Shaping a minibinder against a helical patch of catalase

A protein surface that mixes oily side chains with charged ones poses a double problem: a binder has to cover the greasy parts without leaving polar groups cut off from both water and a partner. This site on a bacterial catalase, from the Terrabacteria group, was such a surface, with aromatic rings and leucines lying beside arginines. All structures and binding outcomes described here were predicted by computer, and none came from an experiment.

Target sequence: MDFWGHLKTVNHHRALVRKYCFRLGLYWQGLTHDLSKYSPVEFWAGVKYFQGDHSPNDAQRKARGYSASWMHHKGRNRHHFEFWTDYGPEGIQGVEMPAKYVAEMFCDRLAASKVYRGADFDPGDPYKFFLRGRDKRLLLHPATSALLETILVKLRDEGEDAAFDYIRREVLKKKA

Starting binder, 68 residues: QLSPEERAAYEKYAKMLEKKARDYGRKNGKSPARVDRLIRKAISLLGPLSLEIFANEAYEVIVAVLNQ

Co-folded model of the target and the binder:
């Protein structure tokens, strides 16, 4: 249990995502990114199951069989592909994410990779993480997956400036 | 519902954001109606629990949007 450790972690991650979203002109999304983490359900779970080096949601899941915090979070945050699910002919299926939320999801993943890797961060790290979990993300719509992969490959091969320029111009279709 | 302390903090930081954004709009020739709509949007999106913490970031967003 660690109140200040959890609060610092949430604030640091949100600040980094906000910085990246602002680079894309996603001002409102950057401002409001992950505000649900301050709700009682999510915040106190984060304090109770605080680990410092991995997700408190994973710890809650191990202790209780599921994470109520994560269930609350995914239902309120459109930058998670798990929000974009609905009934289909063969059961619950993924729905294609709007481009602006794919861009926010990219910012979220880049920020998480920067925090996790620290000084060892390499532009290929987010794509390596994407590949590692690829077969386990059964509810990720193929078009969303393809777009995210394109962005992550561009980050790996051409660096941050090129990836952010690509997102602005081709994904979000904004003026330079 | 807000506690009295939460309500006082919310009102303080809402007034601070309003003053800063309106001052910016007047100085830079921005529509007062547009400025006020952006202020209301920022306050609505952040709510009372977040406004105390993020009023300065909300101001930066309002300025950025006014200059798009």
């Amino acid at each position: 249990m660690d109140f200040w450790g959890h609060l610092k972690t949430v604030n640091h991650h949100r600040a980094l995502v906000r910085k990246y979203c602002f680079r894309l002109g996603l001002y409102w999304q950057g401002l409001t990114h992950d505000l649900s983490k301050y709700s009682p359900v999510e915040f106190w779970a984060g304090v109770k199951y605080f680990q410092g080096d991995h997700s408190p949601n994973d710890a809650q899941r191990k202790a209780r069989g599921y994470s109520a915090s994560w269930m609350h979070h995914k239902g309120r945050n459109r930058h998670h592909f798990e929000f974009w699910t609905d009934y289909g002919p063969e059961g619950i299926q993924g729905v294609e994410m709007p481009a602006k939320y794919v861009a926010e999801m990219f910012c979220d993943r880049l920020a998480a990779s920067k925090v996790y890797r620290g000084a060892d961060f390499d532009p290929g790290d987010p794509y390596k993480f994407f590949l590692r979990g690829r077969d386990k993300r059964l509810l990720l719509h193929p078009a969303t997956s393809a777009l995210l992969e394109t962005i992550l490959v561009k980050l790996r091969d051409e660096g941050e400036d090129a990836a952010f320029d690509y997102i602005r111009r081709e994904v979000l279709k904004k003026k330079a | 519902q807000l506690s009295p302390e939460e309500r006082a903090a919310y009102e303080k930081y809402a007034k601070m954001l309003e003053k800063k954004a309106r001052d910016y709009g007047r100085k830079n020739g921005k529509s007062p109606a547009r400025v006020d709509r952006l202020i209301r949007k920022a306050i609505s999106l952040l709510g009372p629990l977040s406004l105390e913490i993020f009023a300065n970031e909300a101001y930066e967003v309002i300025v950025a949007v006014l200059n798009q």

In the starting model, the binder's second helix lay against the target's Trp28, Leu31 and Thr32. Its third helix reached from the target's Arg14, Arg18, Leu35 and Tyr38 across to Phe22, Tyr27 and Trp28. Each design below was made by mutating the running best, which at first was the starting binder.

Design 1. The first mutation was Lys41 to Ala, in the second helix, and predicted binding worsened. Lys41 had rested against the target's Trp28, whereas the alanine variant could not be placed on the target reliably. Lysine's long hydrocarbon stem can cover part of an aromatic ring, and a lone methyl group probably fell short of it. Lys41 was kept.

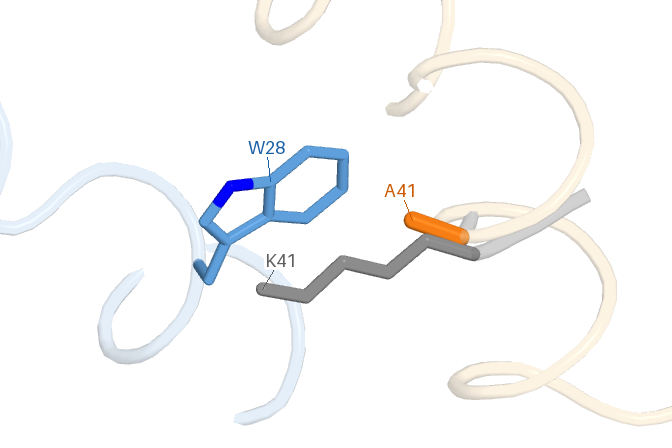
Lys41 to Ala beside the target's Trp28, with the old side chain in gray, the new one in orange and the target in blue. In every panel, a dashed line is a polar contact in that particular model; the discussion ignores those that don't recur across predictions.

Design 2. As for Val61 to Thr, in the third helix, this binder was predicted to grip the target far more tightly. Both side chains sat among the target's Phe22, Tyr27, Trp28 and Leu31. Elsewhere, the binder's Glu57 gained a salt bridge to target Arg14, its Phe54 lost touch with that arginine, and its Ala64 met target Phe22. Threonine keeps valine's branched shape but swaps a methyl for a hydroxyl, which may have let the helix settle differently. This became the running best.

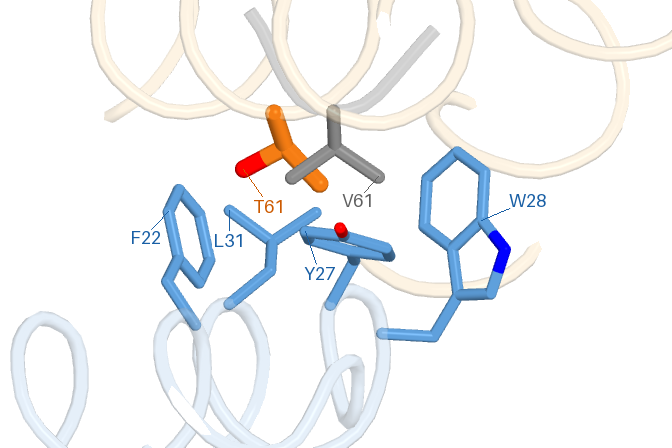
Val61 to Thr among the target's Phe22, Tyr27, Trp28 and Leu31.

Design 3. The Ala42 to Leu variant's computed affinity sank far below that of the running best. Ala42, in the second helix, had lain directly against the target's Trp28, and with leucine no dependable bound arrangement emerged. The likely reason was crowding, since a gap that fits a methyl group may not admit a branched chain. Ala42 stayed.

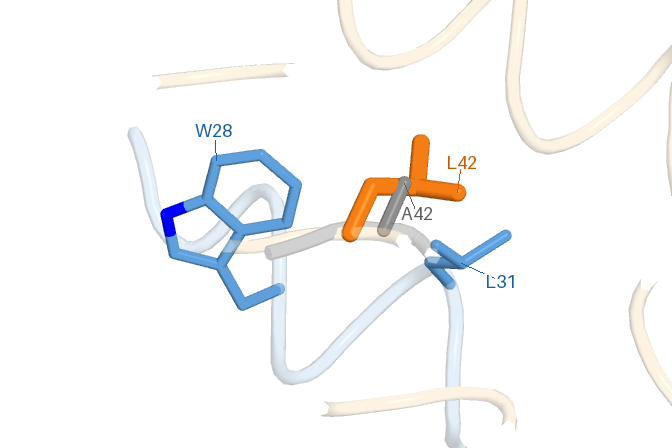
Ala42 to Leu near the target's Trp28 and Leu31.

Design 4. Here the mutations were Ala9 to Lys and Leu49 to Gly, and the variant was predicted to bind about the same. Neither position, one in the first helix and one in a loop, held a lasting contact with the target before or after. The binder's Phe54 regained contact with target Arg14, to no evident benefit. Neither mutation was carried forward.

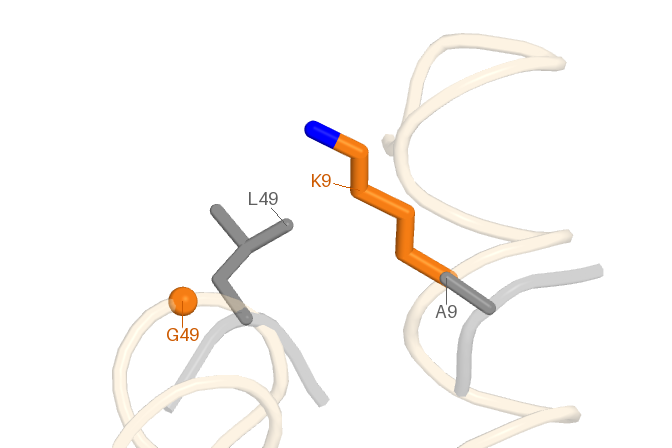
Ala9 to Lys and Leu49 to Gly, with no target residue near enough to draw.

Design 5. Adding Met16 to Leu and Ser44 to Arg made no real difference to modelled binding. These residues, in the first and second helices, did not engage the target steadily in either form, which may explain why even a new charge was tolerated. Again the binder's Phe54 touched target Arg14. The running best was unchanged.

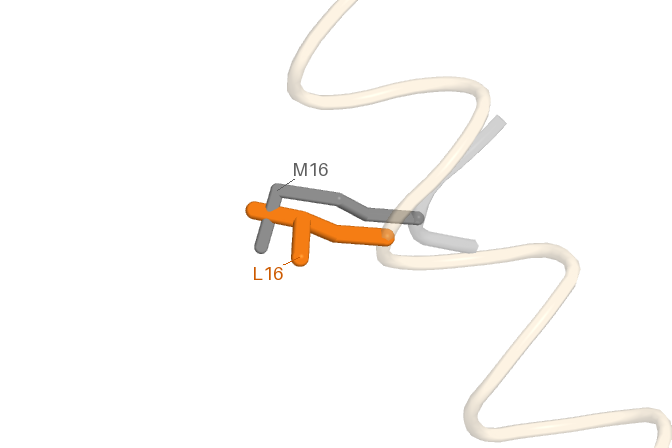
Met16 to Leu, with no target residue close enough to appear.

Design 6. With Ala9 to Arg and Val65 to Pro in place, predicted binding was far weaker than for the running best. Ala9 had been away from the interface, while Val65 had leaned on the target's Tyr27 and Trp28. The variant gave no trustworthy complex. Proline lacks the backbone hydrogen that a helix uses for hydrogen bonding, so distortion of the third helix was the likelier cause, though neither mutation was tried alone. Both were dropped.

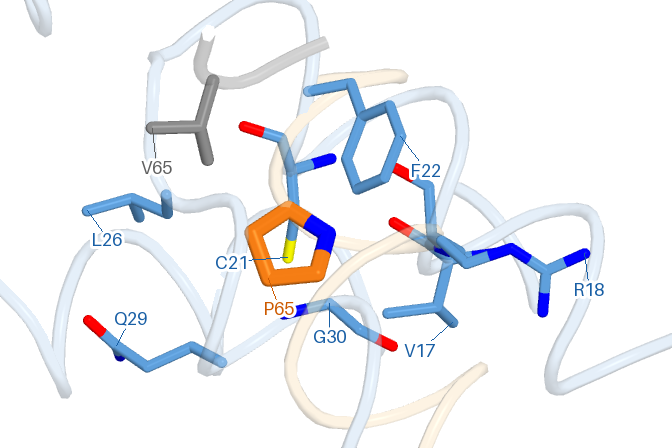
Val65 to Pro, laid onto the earlier design's pose, with target residues including Arg18, Cys21, Phe22 and Leu26.

Design 7. The next mutation was Gln68 to Val, and predicted binding held steady. This last residue of the binder lay against the target's Tyr27 whether it was glutamine or valine. A greasier side chain apparently added little at the end of the chain, so Gln68 remained.

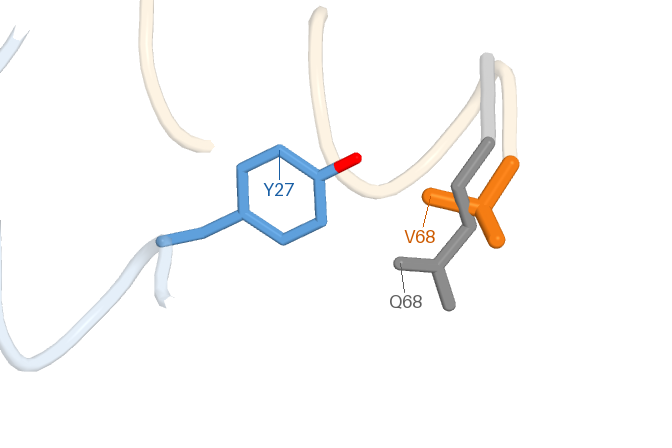
Gln68 to Val beside the target's Tyr27.

Design 8. As for Phe54 to Tyr with Glu57 to Leu, both in the third helix, this binder was predicted to hold the target far more loosely. Tyr54 kept phenylalanine's contacts with the target's Leu35 and Tyr38 and added hydrogen bonds to its Arg14 and Tyr38. Leu57 touched the target's Arg18 and Leu31 but gave up glutamate's salt bridges to Arg14 and Arg18. Putting an oily group beside those positive charges may have outweighed the new hydrogen bonds, although the two effects were not separated. The pair was discarded.

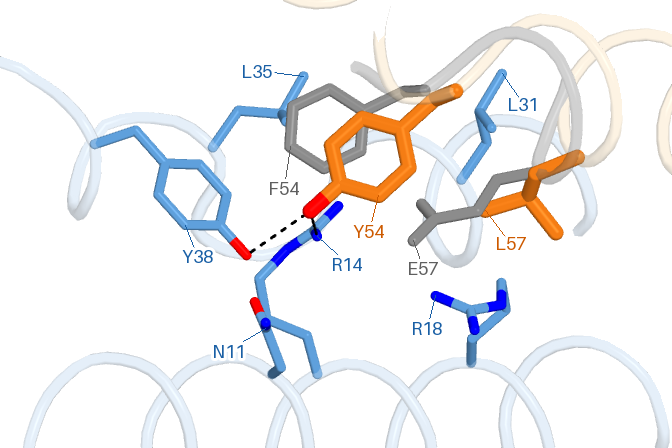
Phe54 to Tyr and Glu57 to Leu, with target residues including Arg14, Arg18, Leu31, Leu35 and Tyr38.

Design 9. The computed affinity of the Glu57 to Trp and Gln68 to Met variant fell far below that of the running best. Glu57 had paired with the target's Arg14 and Arg18, and Gln68 had touched its Tyr27, but the new complex was too uncertain for contacts to be read. Since position 68 had tolerated valine, suspicion fell mainly on the bulky, uncharged tryptophan. Neither mutation was kept.

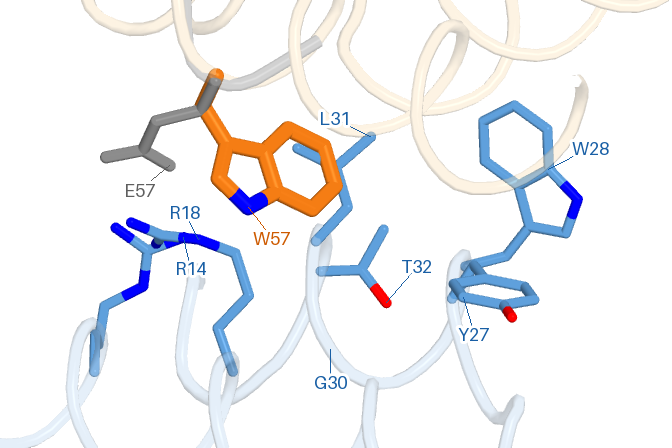
Glu57 to Trp, laid onto the earlier design's pose, with target residues including Arg14, Arg18, Trp28 and Leu31.

Design 10. Here the only mutation was Glu57 to Gly, and the variant was predicted to bind worse. Glycine merely grazed the target's Arg18 and Leu31, and the salt bridges vanished. New contacts from the binder's Leu46 and Phe54, to target Leu35 and Arg14 respectively, did not compensate. This single change suggested that the negative charge was useful, though glycine may also have loosened the helix. Glu57 was retained.

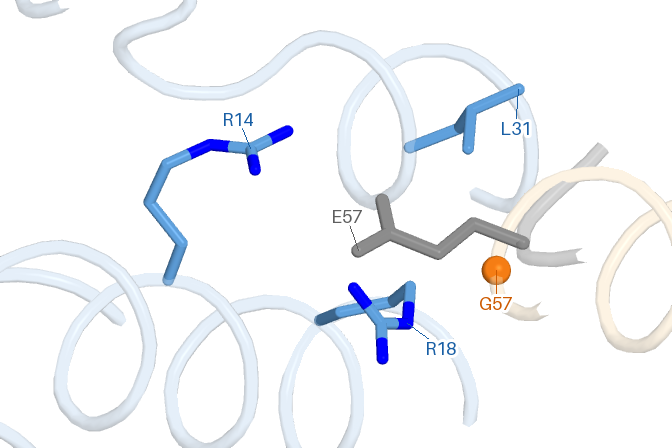
Glu57 to Gly near the target's Arg14, Arg18 and Leu31.

Design 11. Adding Gln68 to Asn made modelled binding tighter. Like glutamine, asparagine rested on the target's Tyr27, but it also formed a hydrogen bond to that residue. Being one carbon shorter probably put its amide in a better position, offering something that valine's side chain could not. This design became the running best.

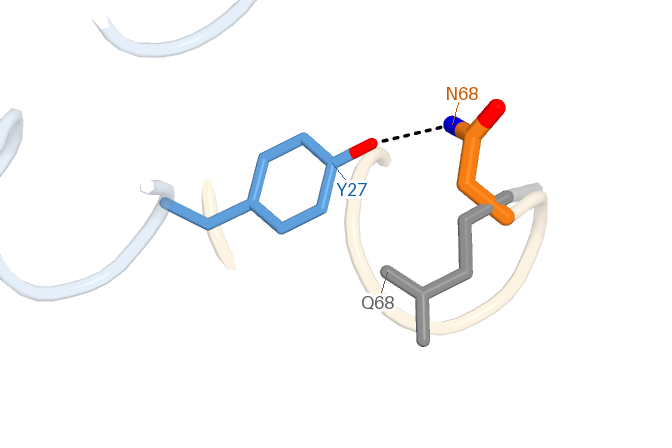
Gln68 to Asn beside the target's Tyr27.

Design 12. With Ser50 to Phe and Val65 to Ile in place, predicted binding was stronger than for the running best. Ser50, in a loop, had made no lasting contact, whereas Phe50 reached the target's Leu35 and Tyr38. Ile65 kept valine's contacts with the target's Tyr27 and Trp28. The binder's Glu57 lost its salt bridges in this model, so the added nonpolar coverage seemed to more than repay that loss. Neither mutation could be credited alone, and both were carried forward.

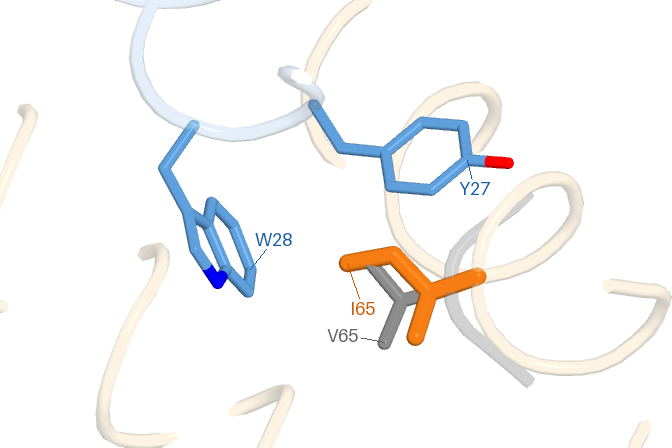
Val65 to Ile against the target's Tyr27 and Trp28.

Design 13. The next mutations were Glu52 to Pro and Phe54 to Val, and predicted binding improved. Position 52 stayed off the target, at the start of the third helix, where proline is often well tolerated. Val54 kept the contact with target Leu35 but lost the one with Tyr38, which the binder's Ile53 now touched. The binder's Glu57 recovered its salt bridges to target Arg14 and Arg18. A smaller side chain or a stiffer helix start may have allowed this rearrangement. Both mutations entered the running best.

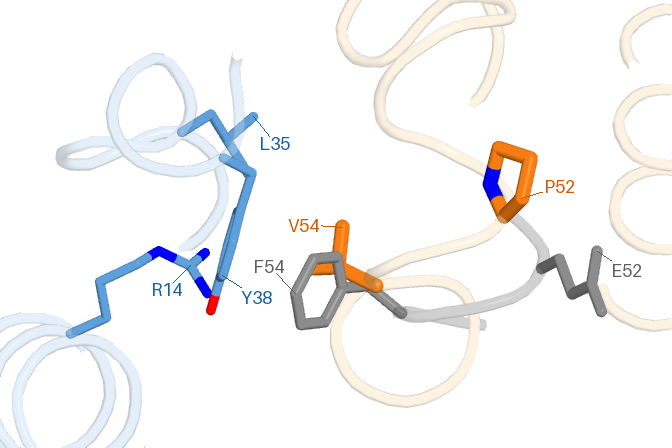
Phe54 to Val and Glu52 to Pro, with the target's Arg14, Leu35 and Tyr38.

Design 14. As for Thr61 to Trp, this binder was predicted to hold the target far more loosely. Tryptophan touched the same target residues as threonine, namely Phe22, Tyr27, Trp28 and Leu31, and the binder's Glu60 gained a salt bridge to target Arg18. However, the binder's Leu38, Lys41 and Ala42 all lost contact with target Trp28. The large ring probably acted as a wedge, parting that residue from the second helix. Thr61 stayed.

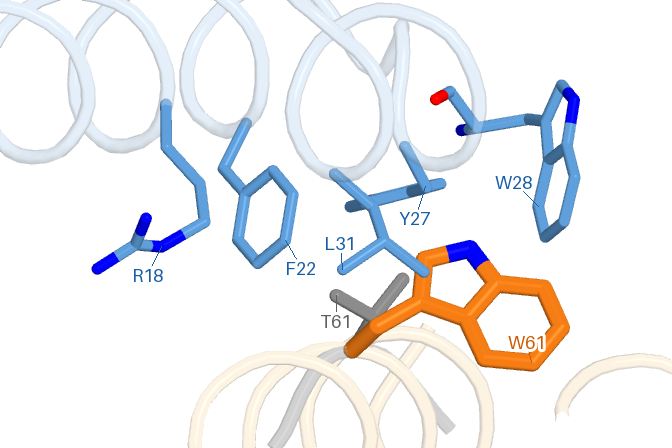
Thr61 to Trp among the target's Arg18, Phe22, Tyr27, Trp28 and Leu31.

Design 15. The computed affinity of the Lys41 to Leu and Ile53 to Glu variant dropped far below that of the running best. Leu41 still met the target's Trp28, but Glu53 gave up isoleucine's contact with target Tyr38. The binder's Phe50 came away from target Leu35 and Tyr38, and its Leu38 from Trp28, while its Leu49 picked up Leu35. A charge at position 53 may have disrupted this nonpolar cluster, though Leu41 could have shared the blame. Both were dropped.

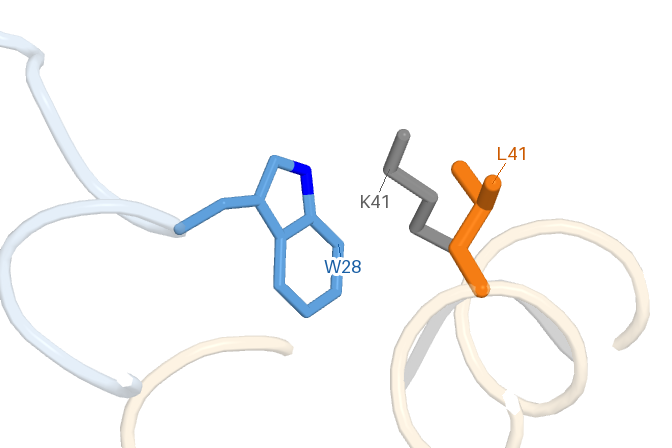
Lys41 to Leu beside the target's Trp28.

Design 16. Here the mutation was Ile65 to Met, and the variant was predicted to bind about equally well. Methionine lay against the target's Tyr27 and Trp28 as isoleucine had, suggesting that these rings accepted either a flexible or a branched nonpolar partner of similar size. Ile65 was kept.

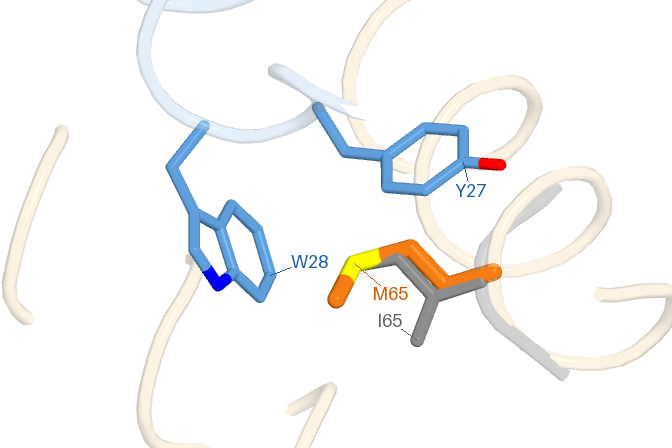
Ile65 to Met against the target's Tyr27 and Trp28.

Design 17. Adding Lys41 to Phe and Ile53 to Trp made modelled binding weaker. Phe41 still touched the target's Trp28 and Trp53 still touched its Tyr38, but the binder's Leu38 lost contact with Trp28. The larger rings reached no new partners and may have disturbed their neighbours' fit, although their separate effects were unknown. Neither was carried forward.

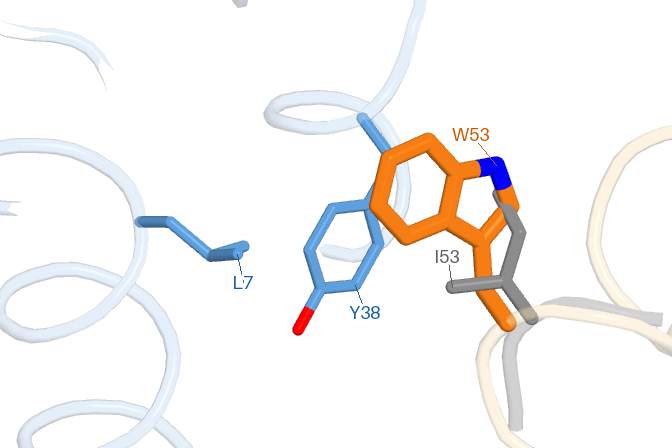
Ile53 to Trp near the target's Leu7 and Tyr38.

The best overall was design 13, predicted to bind far better than the starting binder and modelled with a confident interface. It carried Ser50 to Phe, Glu52 to Pro, Phe54 to Val, Val61 to Thr, Val65 to Ile and Gln68 to Asn.

Final sequence: QLSPEERAAYEKYAKMLEKKARDYGRKNGKSPARVDRLIRKAISLLGPLFLPIVANEAYETIVAILNN

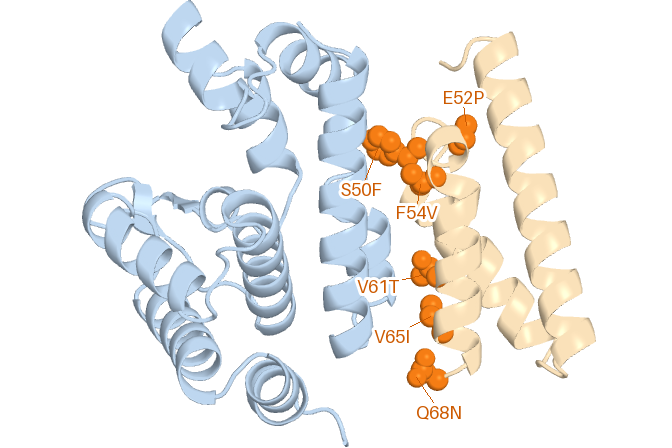
The whole final complex, with the target in pale blue, the binder in pale orange and the side chains that differ from the start as orange spheres.

Against this target, the predictions favored close fit over bulk. At the centre they preferred a compact threonine at binder position 61, amid the target's Phe22, Tyr27, Trp28 and Leu31. Target Trp28 was best served by lysine at binder position 41 and a small alanine at 42, alongside leucines at 38 and 45. Target Tyr27 suited a medium nonpolar side chain at 65 and a short, hydrogen-bonding amide at 68. At the other end, the predictions favored glutamate at binder position 57, facing the target's Arg14 and Arg18, and a nonpolar cluster of binder Phe50, Ile53 and Val54 over target Leu35 and Tyr38, accompanied by proline at 52.

The predictions argued most directly against bulk at binder positions 42 and 61 and against cutting back the side chains at 41 and 57. With less certainty, because these mutations came in pairs, they also disfavored proline at 65, oily replacements at 41 and 57, and a negative charge or a large ring at 53.